Interviewer: The target is lactoylglutathione lyase: MELSATRIVTDDVDRLVAFYETVTGASVTRLHELFAELRTSGGTLAVASSRTVPAMGPGVAEAGANRSLVLDFLVGDVDEEYARLRPVLTDVVGEPRDMPWGNRSFLLRDPDGNLVNLFTPVSTVGGAPQI

The starting minibinder is: GRDEMFVLVRFLLRLMTYFLPRQREKLAELYRELDRREEEGGSVEDAVEVFRRAIRRLEEKYGNSPSPFARRFARDMIDFARDAVEEELAQ

Computed backbone of the complex, before any changes:
């Protein structure tokens, strides 16, 4: 069994793609005006227009309705990412901070309100990464 | 146009893979066929023919499924895909 992909349903594919390209620095493959994919070493994030929802069944998904989903992105240095992103972001939950479980985390929201967590293991515990 | 139809059919095949992962290999064969026809200078009709093969595959696999859910899901996917292709042909 594999988690093949996570797919976000959105009313504005262009806006969400622009956000994820900016935040991740990775290229997004735009397959159609309705659909894009971001491929990472750890998995695929897909961005699909709400106009594709009828393909699954009427009303089975709603754009902007996620309240508890968190997308975790491991980054090299979350403080560098924050400095790079701060001038262009509009919905930052808080500045990077050390979490009790050994990560330094920068929490923000994408334009649809989905939570995005950029994190780096904290090296202050014996110099070894903490995940 | 020609280029838009190839893009659309490629997208529809990819989208079907997300919804119907058990058909992944068969859809990948059609995806490769679409690429070959595009590289060989294929027409709008070549892209539409590959699309029609994908639809026939889904109808054959799911059209007579004993599950009402499986039949409804396949119909919704097929109707979406056909509407998209017809809309592009109308442009």
């Amino acid at each position: 069994m594999e988690l093949s992909a996570t797919r976000i349903v959105t009313d504005d594919v262009d806006r969400l793609v622009a956000f994820y390209e900016t935040v991740t620095g990775a290229s997004v493959t735009r397959l159609h005006e309705l659909f894009a994919e971001l491929r990472t070493s750890g998995g695929t994030l897909a961005v699909a227009s709400s106009r594709t929802v009828p393909a699954m069944g009427p009303g089975v998904a709603e754009a902007g309705a996620n309240r508890s989903l968190v997308l975790d992105f491991l980054v090299g240095d979350v403080d560098e990412e924050y400095a790079r992103l701060r001038p262009v972001l509009t919905d930052v939950v808080g500045e990077p901070r050390d979490m009790p479980w050994g990560n330094r985390s920068f929490l923000l929201r994408d334009p649809d309100g989905n939570l995005v967590n950029l994190f780096t293991p904290v090296s202050t515990v014996g110099g070894a990464p903490q995940i | 146009g020609r280029d838009e139809m190839f893009v659309l059919v490629r997208f529809l095949l990819r989208l079907m893979t997300y919804f119907l992962p058990r058909q992944r290999e068969k859809l990948a064969e059609l995806y490769r066929e679409l690429d070959r026809r595009e590289e060989e200078g294929g027409s709008v009709e070549d892209a539409v023919e590959v699309f029609r093969r994908a639809i026939r595959r889904l109808e054959e696999k799911y059209g007579n499924s004993p599950s009402p859910f499986a039949r409804r899901f396949a119909r919704d996917m097929i109707d979406f895909a056909r509407d998209a292709v017809e809309e592009e042909l109308a442009q």

All structures and binding outcomes here are computed predictions, not measurements.

What is your verdict on binder changes F19->L and F80->L: a help, a hindrance, or neither?

Designer: A large predicted hindrance. F19, on helix 1, rests against target R7, A55 and M56, and F80, on helix 4, against target T52 and A55. Leucines may cover that surface less well, but the variant cannot be placed reliably, so its contacts are unknown.

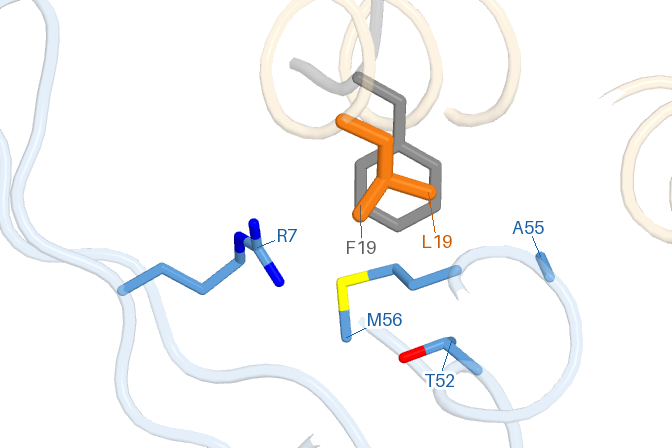
F19->L near target R7, A55 and M56, with the old side chain gray, the new one orange and target residues blue. Throughout, dashed lines are the polar contacts of just the one model drawn; the discussion ignores those that don't recur across predictions.

Interviewer: Would Y18->A with F73->H make the binder better?

Designer: Probably not; it is predicted to be worse. Binder Y18 lies against target A5, R7, F35 and A46 and hydrogen-bonds to E37, while binder F73 meets target M56. No dependable complex emerges, but alanine can supply neither the ring nor the hydroxyl, a plausible cost.

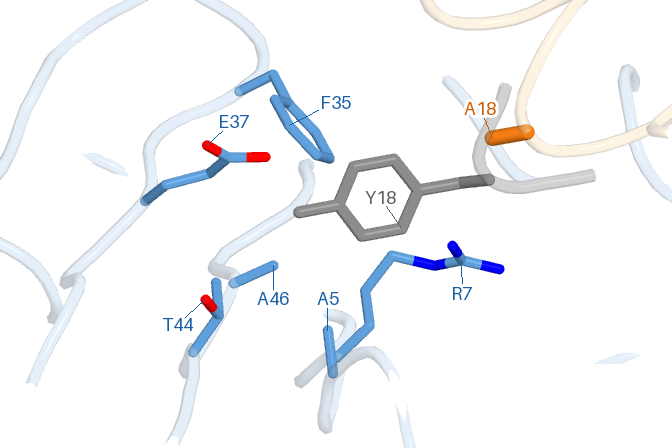
Y18->A among target A5, R7, F35, E37 and A46.

Interviewer: How would L8->Y with D76->Y affect engagement with the target?

Designer: It greatly weakens predicted engagement. Binder L8 only grazes target H32, and binder D76 sits against G57 in a target loop. Either tyrosine might crowd its surroundings, though their placement is uncertain.

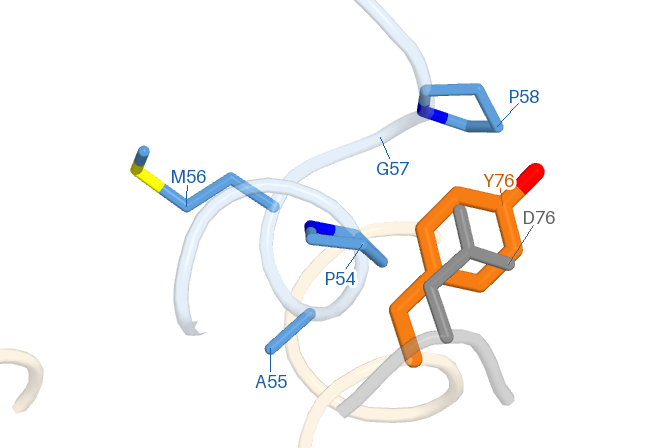
D76->Y beside target P54 through P58.

Interviewer: Is D76->Y alone a help, a hindrance, or neither?

Designer: A large predicted hindrance, again without a trustworthy arrangement. This change is enough by itself, perhaps because an aromatic ring fits poorly beside target G57.

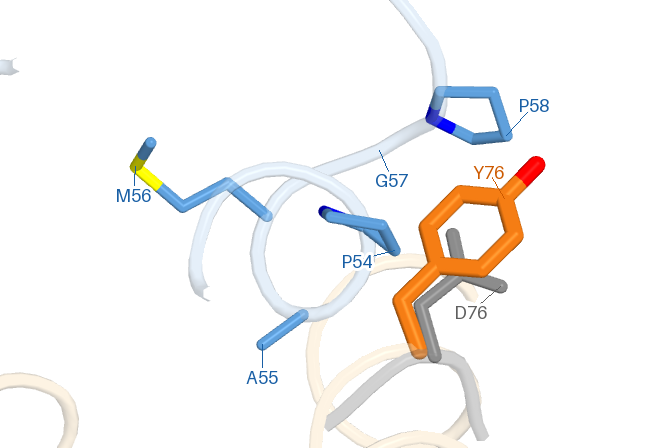
D76->Y with target A55, M56 and G57.

Interviewer: Would L8->Y with F11->Y improve the binder?

Designer: Probably not; it looks far worse in the predictions. F11, on helix 1, nestles against target H32, L34 and F35. Burying a hydroxyl there could be costly, but the new contacts are unresolved and L8->Y may share the blame.

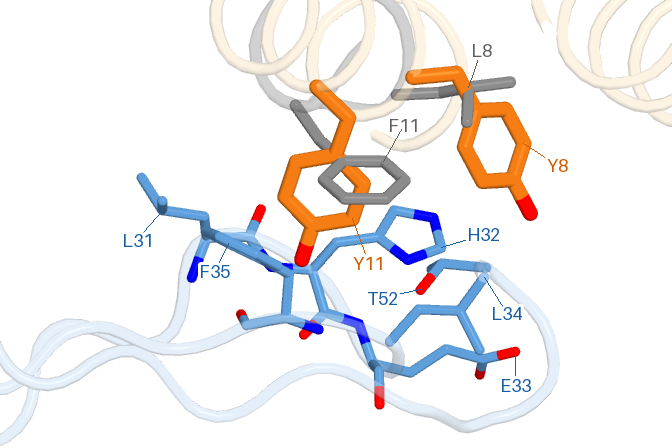
F11->Y and L8->Y laid onto the parent's pose, near target H32, L34 and F35.

Interviewer: What would R14->A do to engagement?

Designer: It sharply weakens modelled engagement. R14, on helix 1, leans on target L31 and forms a salt bridge with target E37. The variant has no clear docking position, but the result suggests those interactions outweigh any repulsion from nearby target R39.

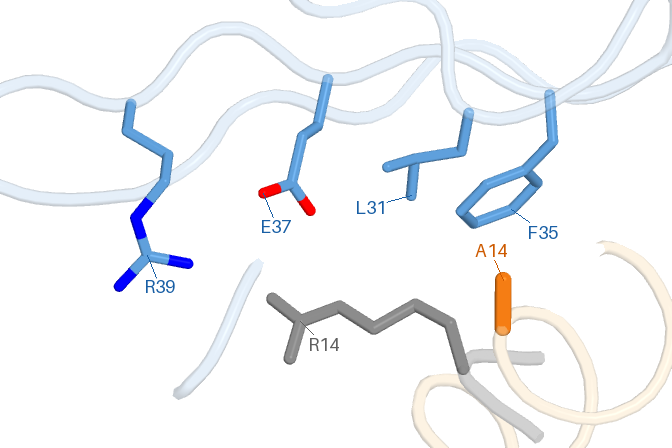
R14->A near target L31, E37 and R39.

Interviewer: What is your verdict on R14->H with F80->M?

Designer: A large computed hindrance, with the binder's placement left uncertain. Histidine is shorter than arginine and mostly neutral, so it is a poor salt-bridge partner for target E37. Methionine also gives up the flat ring that covers target T52 and A55.

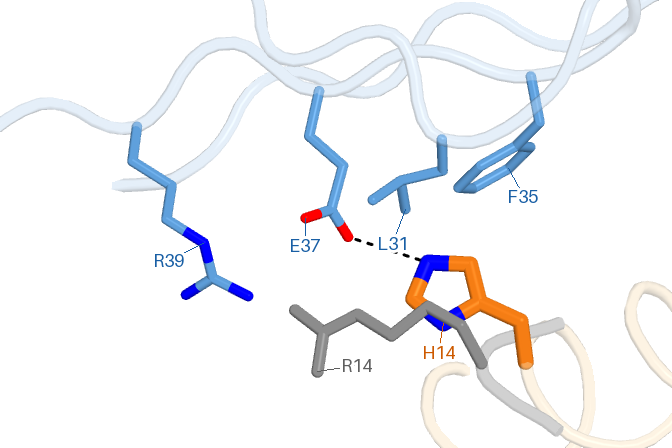
R14->H beside target L31, E37 and R39.

Interviewer: Would F19->V with D76->F make a better binder?

Designer: Probably not; the prediction is far worse and offers no reliable contacts. Valine may not reach target R7 and M56, and phenylalanine may crowd target G57, as suspected for tyrosine.

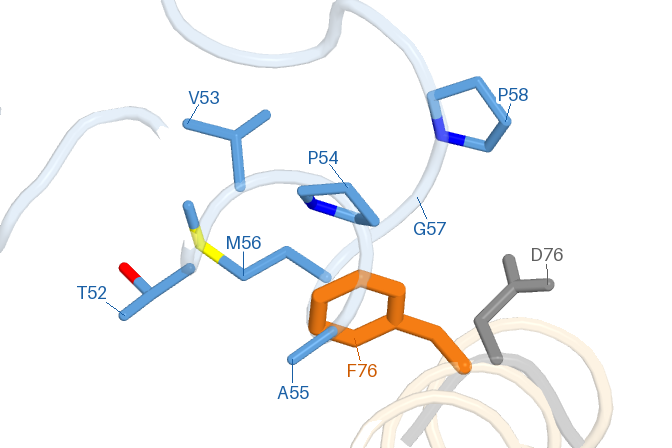
D76->F laid onto the parent's pose, beside target T52 through P58.

Interviewer: How would D76->P alter engagement?

Designer: It greatly weakens predicted engagement, leaving no credible complex. Proline lacks the backbone amide hydrogen a helix uses, so it may distort helix 4 where it meets target G57.

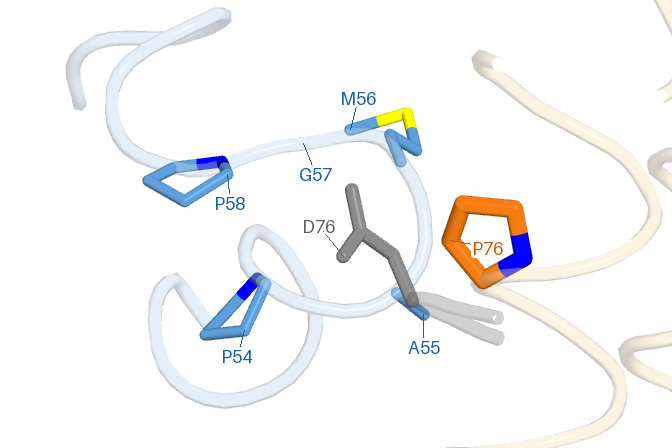
D76->P next to target P54 through P58.

Interviewer: Are R14->W and F19->Y a help, a hindrance, or neither?

Designer: A large predicted hindrance. Tryptophan has no charge to pair with target E37, and tyrosine adds a hydroxyl to a ring that faces target R7, A55 and M56. Either could matter, and where they settle is unclear.

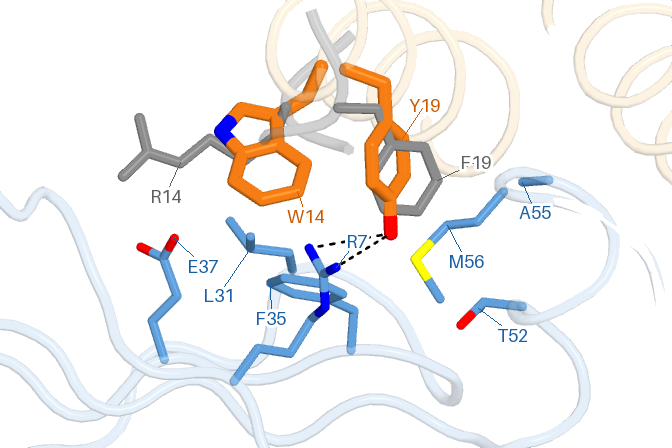
R14->W and F19->Y with target R7, L31, E37, A55 and M56.

Interviewer: Would L8->Q with Y18->W make the binder better?

Designer: Probably not; it is computed to be far worse, so the starting design remains the parent sequence. The new geometry is uncertain, but tryptophan is bulkier than tyrosine and lacks the hydroxyl for target E37. The effect of glutamine near target H32 cannot be separated out.

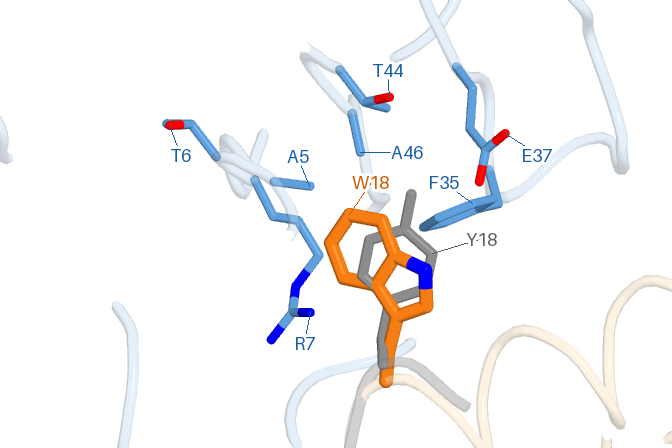
Y18->W among target A5, R7, F35, E37 and A46.

Interviewer: How would F19->N with A84->L affect engagement?

Designer: It strengthens predicted engagement, and both changes enter the parent sequence. N19 gives up the ring's packing and only brushes target R7. On helix 4, L84 reaches target L34, where alanine has no steady contact. Binder E87 gains a salt bridge with target R51, while binder Y18 and D76 ease away from target A46 and G57, respectively. The gains may outweigh the losses, but neither change can take sole credit.

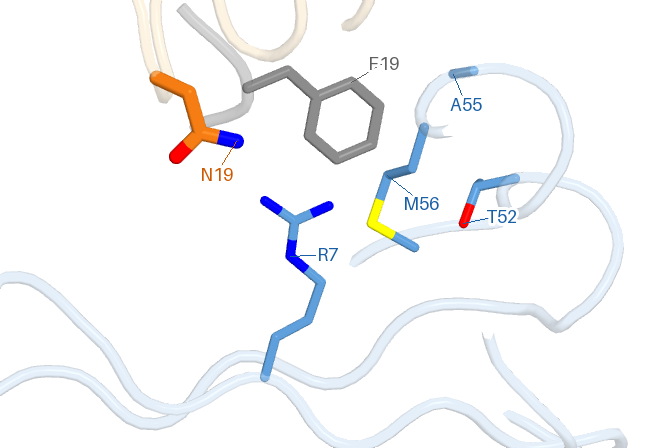
F19->N near target R7, A55 and M56.

Interviewer: What is your verdict on L15->V with D76->I?

Designer: A large predicted hindrance, with no dependable placement. Binder L15 rests on target F35, and binder D76 now skims target P54, A55, G57 and P58. Valine shortens the reach toward target F35, and both replacements branch near the backbone, which helices tend to disfavor.

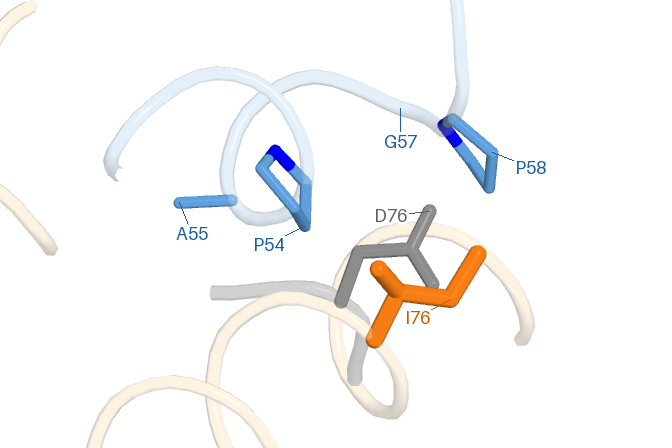
D76->I beside target P54, A55, G57 and P58.

Interviewer: Would D76->N improve the binder?

Designer: Probably, yes; it is predicted to be far better and joins the parent sequence. N76 still only skims that stretch, now including target M56, so its own contacts explain little. Removing a charge while keeping the size may make it easier to shed water beside these nonpolar residues.

Elsewhere, binder Y18 gains packing against target E37 and A46, and binder N19 hydrogen-bonds to target R7. Binder L8, L84 and E87 lose their respective contacts with target H32, L34 and R51, which suggests those are dispensable.

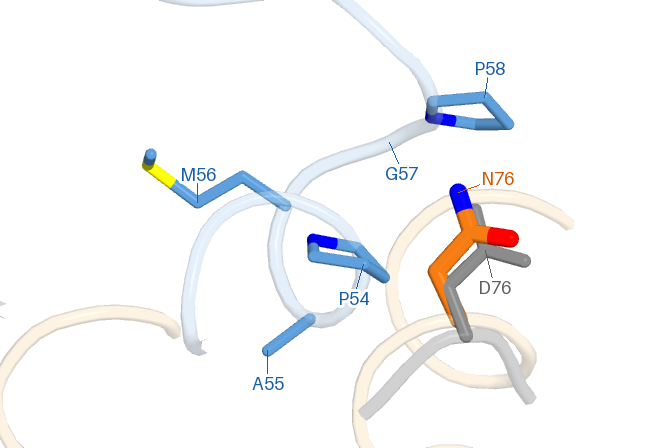
D76->N alongside target P54 through P58.

Interviewer: What would Y31->A with F73->N do to engagement?

Designer: It strengthens modelled engagement, and both are carried forward. Binder Y31, on helix 2, grazes target L31, whereas alanine makes no lasting contact. On helix 4, N73 trades the ring's packing against target M56 for a light touch on A55 and M56. These contacts do not explain the gain.

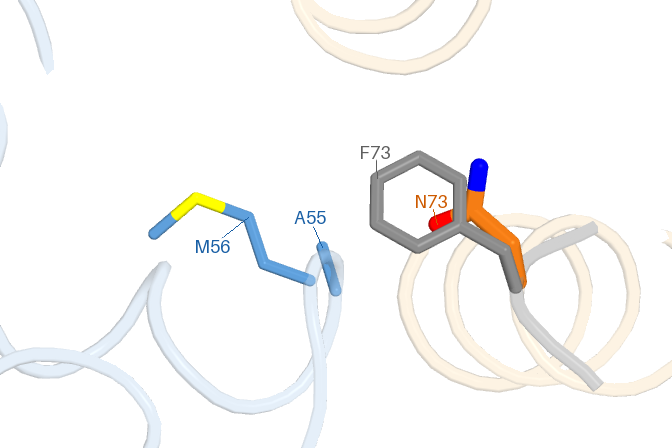
F73->N near target A55 and M56.

Interviewer: Are N19->I and F80->Q a help, a hindrance, or neither?

Designer: A large predicted hindrance. I19 loses the hydrogen bond to target R7 and makes only glancing contacts. Q80 hydrogen-bonds to the backbone of target R51 and A55 and lies against T52, P54 and A55, and binder E87 regains its salt bridge. However, binder L15 leaves target F35, and binder M77 loses its backbone hydrogen bond with target A55. The new polar contacts apparently fail to repay those losses.

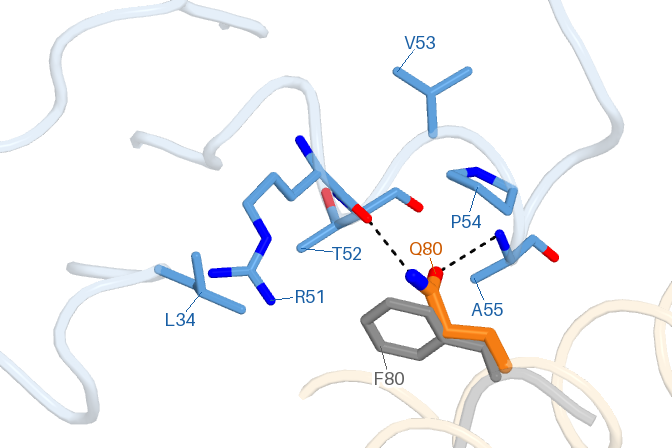
F80->Q with target R51, T52, P54 and A55.

Interviewer: Would F11->V with L15->F make the binder better?

Designer: Probably not; this round's prediction is far worse. V11 keeps target L31 and H32 but loses L34 and F35. F15 adds target A55 to F35 and T52, while binder Y18 loses its packing against target R7. A ring at binder position 15 does not seem to replace one at 11.

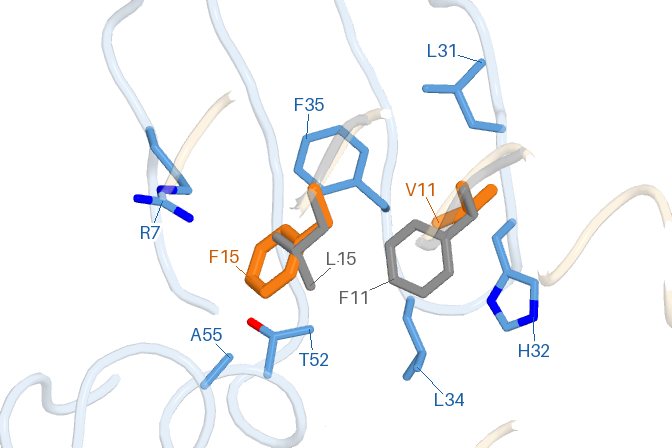
F11->V and L15->F among target L31, H32, L34, F35, T52 and A55.

Interviewer: How would Y18->F with N19->F alter engagement?

Designer: It greatly weakens predicted engagement. F18 keeps target A5, R7, F35 and A46 but loses E37, hydrogen bond included. F19 lies against target R7, A55 and M56 in place of hydrogen-bonding to R7. Nonpolar packing seems a poor substitute for satisfying these two charged residues.

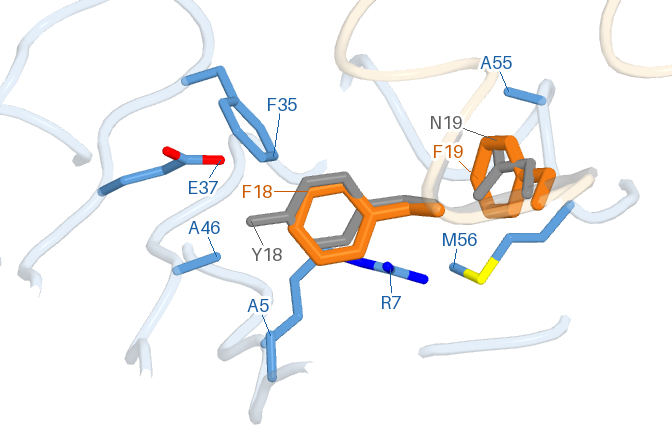
Y18->F and N19->F near target R7, F35, E37, A55 and M56.

Interviewer: Which design comes out best overall?

Designer: The one carrying F19->N, Y31->A, F73->N, D76->N and A84->L, predicted to be far better than the start: GRDEMFVLVRFLLRLMTYNLPRQREKLAELARELDRREEEGGSVEDAVEVFRRAIRRLEEKYGNSPSPFARRNARNMIDFARDLVEEELAQ

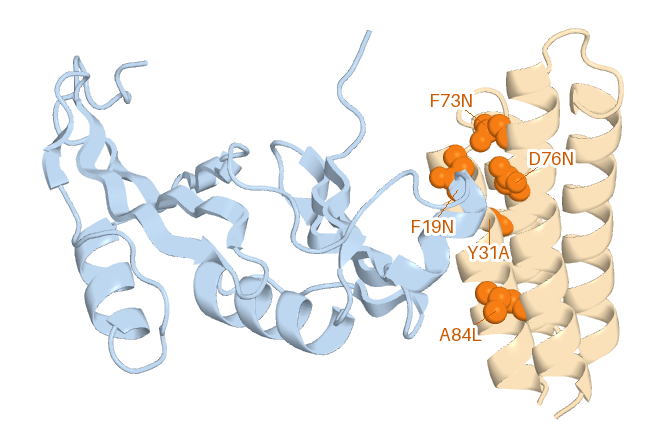
The final complex, with the target pale blue, the binder pale orange and side chains that differ from the start as orange spheres.

Interviewer: What does this target want from a binder?

Designer: The predictions favor a helix 1 that combines hydrophobic packing with polar partners for the target's charges. That means binder F11 against target L31, H32, L34 and F35, and binder L15 against target F35 and T52. Binder R14 and Y18 offer target E37 a positive charge and a hydroxyl, and binder N19 offers target R7 an amide.

On helix 4, they favor F80 over target T52 and A55, M77 packing against target A55 with a backbone hydrogen bond, and a small, neutral asparagine at 76, the clearest single gain. They argue against bulky residues or proline at 76 and against removing R14. Replacing binder F11, Y18 or F80 also looks unfavorable, though that evidence comes only from paired changes.